Researcher: An arginine on one of the target's helices sits beside a short loop, with both an acidic and a basic binder side chain close by. The target is a KaiC-like domain-containing protein from Euryarchaeota.

Its sequence is: MYTEINRYMPTGLSTLDPVFGGGVPPGSVILLKGDIGSGKIEFAYTSLIYLSLIMARGSPDKKVIIPADIRYITVTKMREDILREIELSFSPDLLTHIANVQFDDLSDIYFDSSLVPIGWYSDYEDIIERMEKRRKVHDSVLSTLADMLSDIPKESMVTIDSLTELATQHIAAGTWPDLTAFLRGLQRVAKKWNTTFYLILTKGILNQWQETEVADAVDAVIHFRWEESSSAKRQRVLYIEKFRGVMIHLEDREMVKFAVRITPGRGFEVSNIRVII

The starting 94-residue minibinder is: GAEARRIRERSLVDMAELSQILAERSRSGENRRRYRRLARLFQRTFRHPDAGFARRIRAELLRFLADPRAEHPPGLRLLIGYIEDVAAELEASQ

Predicted starting complex, target first:
């Protein structure tokens, strides 16, 4: 029963993985929560890029889970826009294996359940086909997402960008319990599949009760925020609010809050900063 | 109820958008005016749902389809199918 080596999925961030002892526990569902521009997107991009390198090159460490698949799933953003942002933000030498990352765009299904005019997100030749299909079948974003996730190989890494749009859609529809049931189901299957999930959430859009319920449904909450430094200069900070099974070790080592640096061409990095009066 | 209303509202937004696109792609001023009128009728139905009004729009679309001198792009038959669905939903809910 306990003959296996404890394995981990790296975040891919070389400055953060040592804090976790090499990476996160397999099957972790991790909420990336923060203000606009606070670094949560850059964290996600940096993670998938370095994991794509690990996927291509392997690792000499037997404890490392090499991801079987790397998926970045967008709800409203176009696949092409994500790729363009990555190409503008990272050196080409880091992107040599970006083709190993699968980018999935659910925006057509998301907008199909909204009042956004179909011509805004579909070309004319596609509008006829889409309206014909939609007349017969009404897909939901959550059901489509669940089907997609069920087809992903075990021991994968998946990012959902973002939970924010899904949450606001379900609030507007009066179907909040469907979203929370989905999140609790996701936590269960993440363990079954040994798949690491990153869920992106913009702070301040959900009310406090809703944010608490989302946070309760996940294994870890990593908070991204702006803070004033001792010199009154704003800096980005990463704060680990919750991490099931890991948090007590982090608190014992006083390693729960980090300064963030986003380096052109290299991406997201952390350091452990102590302020001494 | 709430699901059927969302489907109807989405349908009417799409029908208005398609009608505007068909108007822009029309070769004749008469067909362009007919599609622009249809777009306005779908928008009006969205704001003031009425089964009788929806059936009248269906009748107008069928007359448009029956006119041998009018343009009959693929989207015209689609609009007929959609307005039929809208009319049926409104009749069931009223």
């Amino acid at each position: 029963m306990y003959t296996e080596i404890n394995r981990y999925m790296p975040t891919g961030l070389s400055t953060l993985d040592p804090v976790f002892g090499g990476g996160v526990p397999p099957g972790s569902v991790i909420l990336l929560k923060g203000d606009i521009g606070s670094g949560k997107i850059e964290f996600a991009y940096t993670s998938l890029i370095y994991l794509s390198l690990i996927m291509a090159r392997g690792s000499p460490d037997k404890k490392v889970i090499i991801p079987a698949d790397i998926r970045y799933i967008t709800v409203t953003k176009m696949r092409e826009d994500i790729l363009r942002e990555i190409e503008l933000s990272f050196s080409p030498d880091l992107l040599t294996h970006i083709a190993n990352v699968q980018f999935d765009d659910l925006s057509d299904i998301y907008f199909d359940s909204s009042l956004v005019p179909i011509g805004w997100y579909s070309d004319y030749e596609d509008i006829i086909e889409r309206m014909e299909k939609r007349r017969k079948v009404h897909d939901s974003v959550l059901s489509t997402l669940a089907d997609m996730l069920s087809d992903i190989p075990k021991e994968s890494m998946v990012t959902i960008d973002s939970l924010t749009e899904l949450a606001t859609q379900h609030i507007a529809a009066g179907t909040w319990p469907d979203l929370t049931a989905f999140l609790r189901g996701l936590q269960r299957v993440a363990k079954k599949w040994n798949t690491t999930f990153y869920l992106i959430l913009t702070k301040g859009i959900l009310n406090q009760w809703q944010e608490t319920e989302v946070a309760d449904a996940v294994d870890a909450v990593i908070h991204f925020r702006w803070e004033e430094s001792s010199s009154a200069k704003r800096q980005r900070v990463l704060y680990i609010e919750k991490f099931r099974g890991v948090m007590i070790h982090l608190e014992d080592r006083e390693m729960v809050k980090f300064a963030v640096r986003i380096t052109p061409g290299r991406g997201f990095e952390v350091s452990n900063i102590r302020v001494i009066i | 109820g709430a699901e059927a209303r969302r489907i109807r509202e989405r349908s009417l937004v799409d029908m208005a958008e398609l009608s505007q696109i068909l108007a822009e792609r029309s070769r004749s001023g008469e067909n362009r005016r007919r599609y622009r009128r249809l777009a306005r009728l779908f928008q009006r139905t969205f704001r003031h749902p009425d089964a009788g009004f929806a059936r009248r729009i269906r009748a107008e679309l069928l007359r448009f389809l029956a006119d041998p001198r009018a343009e009959h792009p693929p989207g015209l038959r689609l609009l007929i199918g959609y307005i039929e669905d809208v009319a049926a939903e409104l009749e069931a809910s009223q």

How do they meet?

Modeller: That arginine is R134; here, residues numbered above 100 are the target's and the rest are the binder's. Binder helix 1 lies along the S114–P117 loop and neighbouring helices, while helix 4 covers I128, M131, E132 and R135. Every structure and binding verdict is computed, not measured.

Researcher: E17, on helix 1, rests against P117, I118 and G119. Does E17→N weaken or strengthen binding?

Modeller: It greatly strengthens predicted binding, making this candidate the running best. N17 stays against P117 and hydrogen-bonds to the G119 backbone, while D14 gains a bond to the I118 backbone. A shorter, neutral amide probably suits this stretch of main chain better.

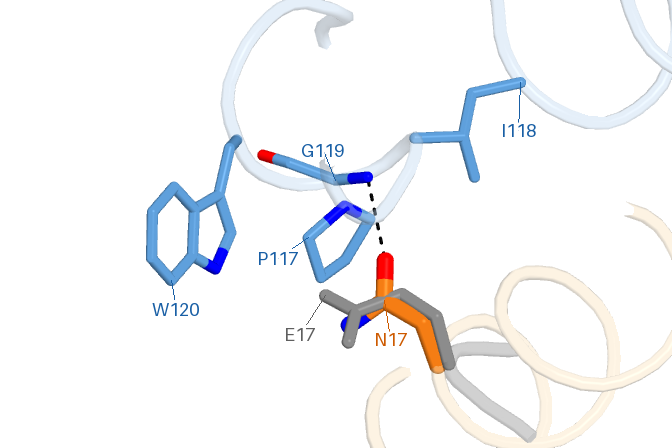
E17→N beside target P117, I118, G119 and W120, with the old side chain gray, the new one orange and target residues blue. In every panel, a dashed line is a polar contact in that particular model; a bond that most other predictions lack is treated as absent in the text.

Researcher: L78, on helix 4, touches I128, M131 and E132. Is binding preserved with L78→Y?

Modeller: No, it's predicted to fall sharply. Tyrosine keeps I128 and E132 but loses M131, and R6 and R10 lose backbone hydrogen bonds. The ring may be too bulky here.

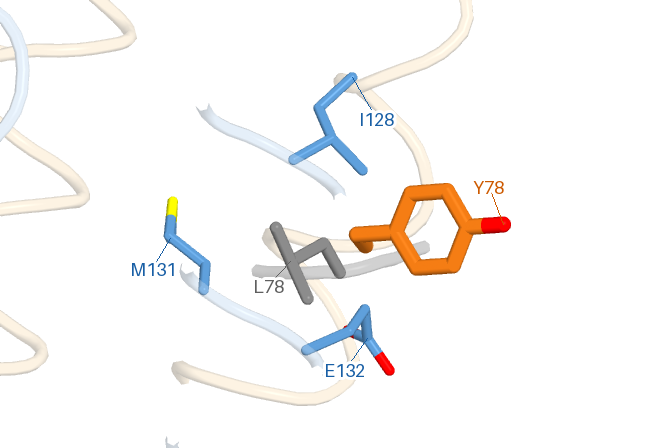
L78→Y beside target I128, M131 and E132.

Researcher: Y82, also on helix 4, lies against M131 and R135 and hydrogen-bonds to the M131 backbone. What verdict would you give Y82→N?

Modeller: Very unfavourable; modelled binding goes far down. N82 touches only R135, apparently lacking the reach to engage M131.

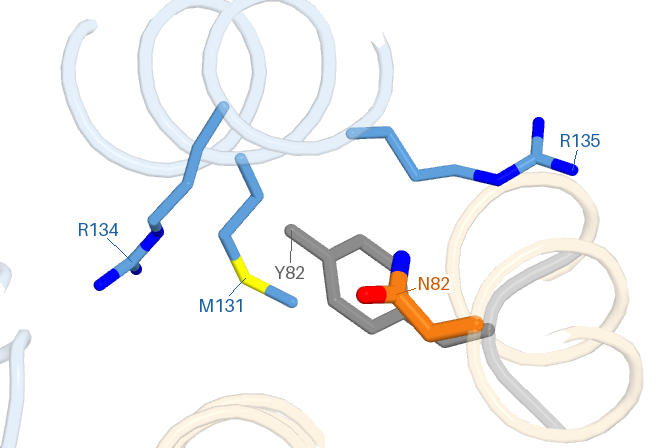
Y82→N beside target M131, R134 and R135.

Researcher: N17 bonds to G119, and Y82 to M131. Does pairing N17→S with Y82→N make the binder less effective?

Modeller: Yes, far less, by prediction. Serine keeps the P117 contact and G119 bond, while N82 again loses M131. Y82→N could explain the drop alone, leaving serine's share unclear.

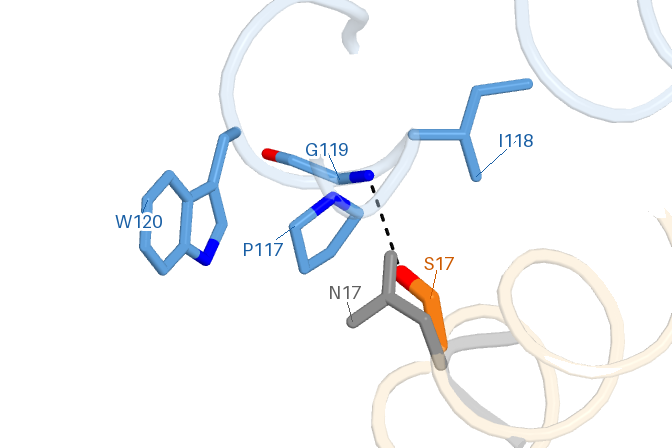
N17→S beside target P117, I118, G119 and W120.

Researcher: D14, on helix 1, forms a salt bridge with R134, bonds to the I118 backbone and touches I118 and M131. Does D14→V weaken or strengthen binding?

Modeller: It weakens predicted binding severely. No reliable bound arrangement emerges, so the new contacts are unknown. Valine can form neither the salt bridge nor the side-chain hydrogen bond, a plausible cause.

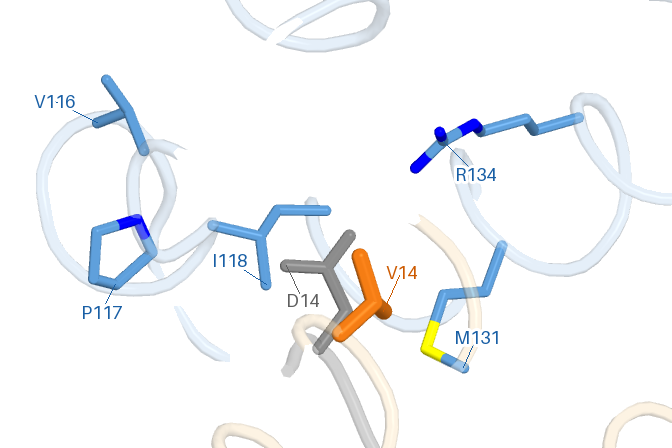
D14→V with target V116, P117, I118, M131 and R134.

Researcher: In the running best, R6 on helix 1 bonds to the S113 backbone, and Y82 spans M131 and R135. Is binding preserved with R6→D plus Y82→V?

Modeller: No, computed binding is much reduced. D6 makes no lasting contact, V82 touches only R135, and G81 loses its backbone bond to R135. Losing the ring probably matters, but neither substitution is isolated.

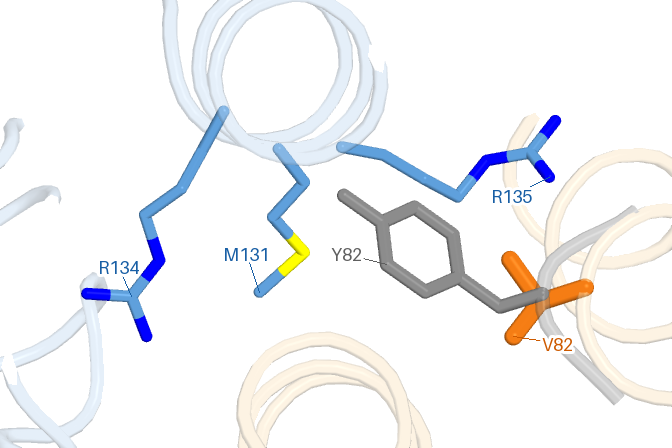
Y82→V beside target M131, R134 and R135.

Researcher: Returning to D14, which links I118 and R134, what is your verdict on D14→E?

Modeller: Strongly unfavourable; predicted binding drops steeply, and the binder cannot be placed with confidence. Glutamate keeps the charge but adds a methylene, suggesting that the carboxylate's exact position matters.

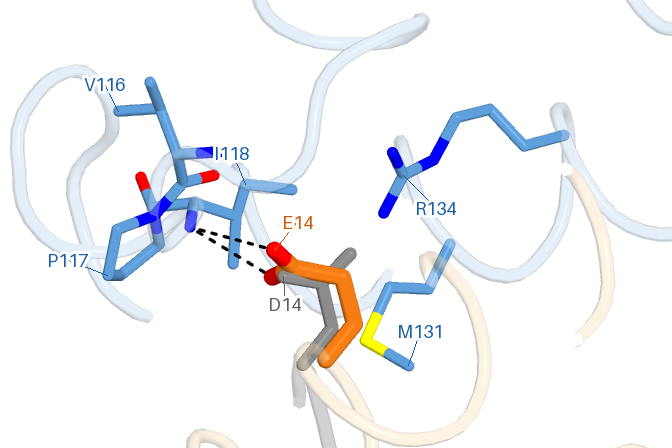
D14→E with target V116, P117, I118, M131 and R134.

Researcher: N17 touches P117 and bonds to G119. Does N17→S alone render the binder less effective?

Modeller: Yes, it's predicted to be less effective. The G119 bond survives, but S17 and V13 lose P117, and D14 loses its I118 bond. Asparagine may be the size that seats its neighbours well, since that D14 bond is also absent with glutamate at 17.

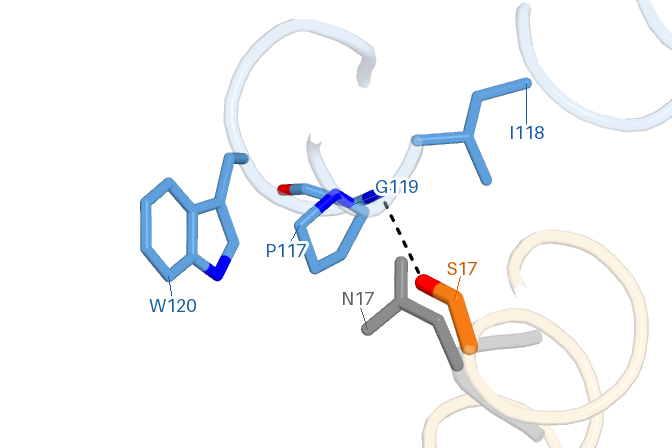
N17→S beside target P117, I118, G119 and W120.

Researcher: D14 and Y82 both touch M131, alongside R134 and R135 respectively. Does D14→E with Y82→I weaken or strengthen binding?

Modeller: It greatly weakens modelled binding, leaving no trustworthy complex to inspect. That resembles D14→E alone, so isoleucine's effect cannot be separated.

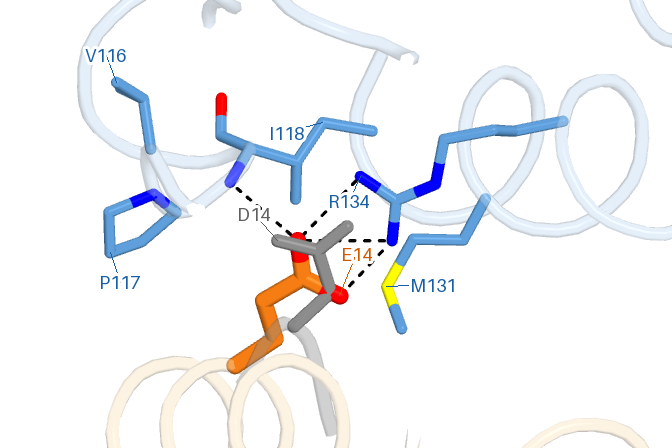
D14→E with target V116, P117, I118, M131 and R134.

Researcher: R10, on helix 1, touches D112, S113 and S114, bonds to the D112 backbone and sits near the similarly charged R134. L78 meets I128, M131 and E132. Is binding preserved with R10→K plus L78→V?

Modeller: Preserved and improved, in the prediction. This candidate, which retains N17, becomes the running best. K10 hydrogen-bonds to Y121 and the backbones of F111, S114 and V116, and touches D112, S114 and R134. V78 keeps leucine's partners, L18 gains I128, and R6 loses its S113 bond. Lysine's compact ammonium group may fit well among the backbone carbonyls, but neither substitution can take sole credit.

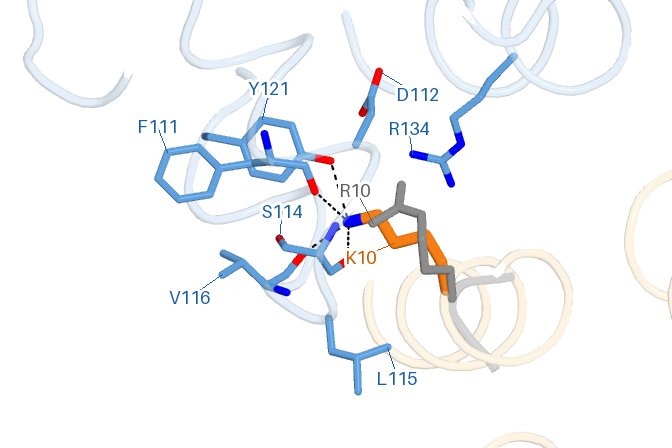
R10→K among target F111, D112, S114, L115, V116, Y121 and R134.

Researcher: K10 now bonds to that backbone and Y121, still near R134's positive charge. What verdict would you give K10→E?

Modeller: Unfavourable; expected binding goes down. E10 merely touches S113 and S114. An acid might seem attractive near R134, but it cannot donate hydrogen bonds to carbonyls, which apparently matters more.

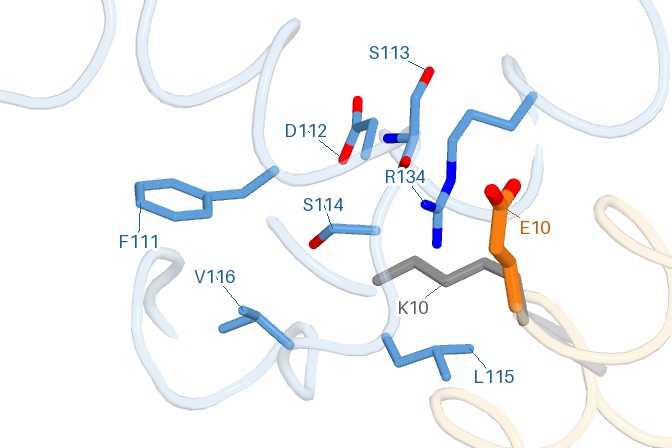
K10→E among target F111 through V116 and R134.

Researcher: D14 pairs with R134, and Y82 bonds to M131. Does combining D14→Y and Y82→N leave the binder less effective?

Modeller: Yes, the prediction is far weaker binding, with no dependable placement. Both substitutions plausibly contribute, given the earlier candidates, though tyrosine at 14 is not assessed alone.

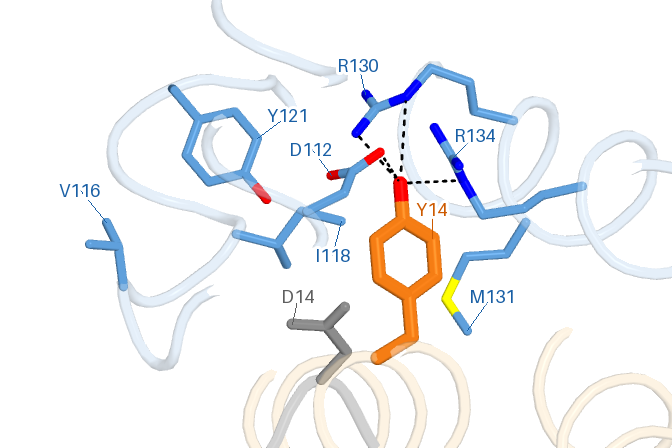
D14→Y with target D112, V116, I118, Y121, R130, M131 and R134.

Researcher: M15, on helix 1, only grazes M131. Does M15→L weaken or strengthen binding?

Modeller: Neither; predicted binding is about steady, and the running best keeps methionine. Leucine also just brushes M131, so this swap of hydrophobic side chains probably changes little at the interface.

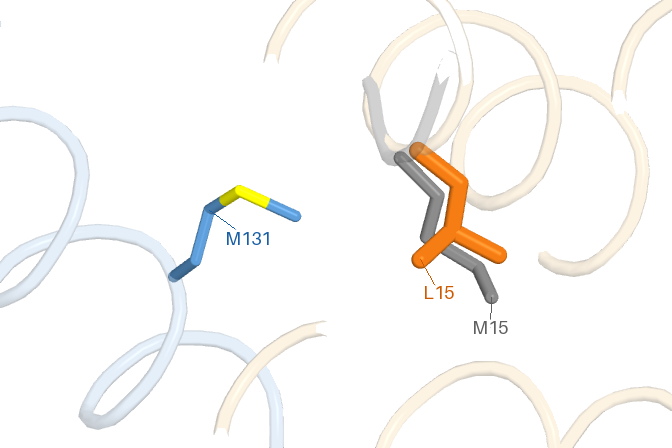
M15→L beside target M131.

Researcher: V13, on helix 1, sits against L115 and P117 in the loop. Is binding preserved with V13→F?

Modeller: No, modelled binding is reduced. F13 keeps both partners and adds V116, while N17 gains a bond to the I118 backbone. These contacts don't explain the decline, though the ring may crowd the loop.

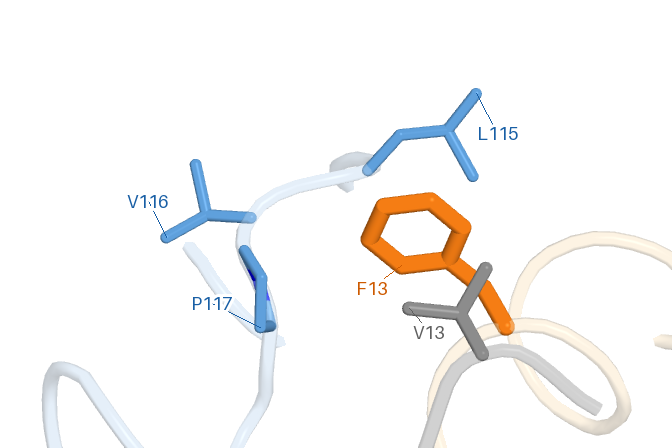
V13→F beside target L115, V116 and P117.

Researcher: Which candidate ranks highest overall?

Modeller: The one carrying E17→N, R10→K and L78→V. It has a confidently modelled interface and is predicted to bind far better than the start.

Its sequence is: GAEARRIREKSLVDMANLSQILAERSRSGENRRRYRRLARLFQRTFRHPDAGFARRIRAELLRFLADPRAEHPPGLRVLIGYIEDVAAELEASQ

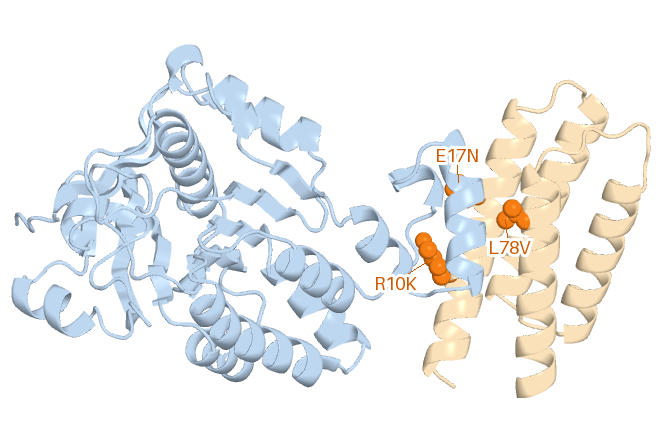
The final complex, with the target pale blue, the binder pale orange and the side chains that differ from the start as orange spheres.

Researcher: What does this target want from a binder?

Modeller: On helix 1, the predictions favour closely fitted polar side chains: aspartate at 14 for R134 and the I118 backbone, asparagine at 17 for P117 and G119, and a positive hydrogen-bond donor at 10 for the backbone around the loop. On helix 4, they favour tyrosine at 82, reaching M131 and R135, and a modest aliphatic residue at 78. Lysine at 10 and valine at 78 are supported as a pair.

The surrounding contacts go unvaried: L18 on I128 and M131; I21, L22 and R25 on Y124; F46 on L115; and D85's salt bridge to R135. The predictions argue against aromatic rings at 13 or 78, glutamate at 10 or 17, serine at 17, small residues at 82, and replacing D14, even with another acid.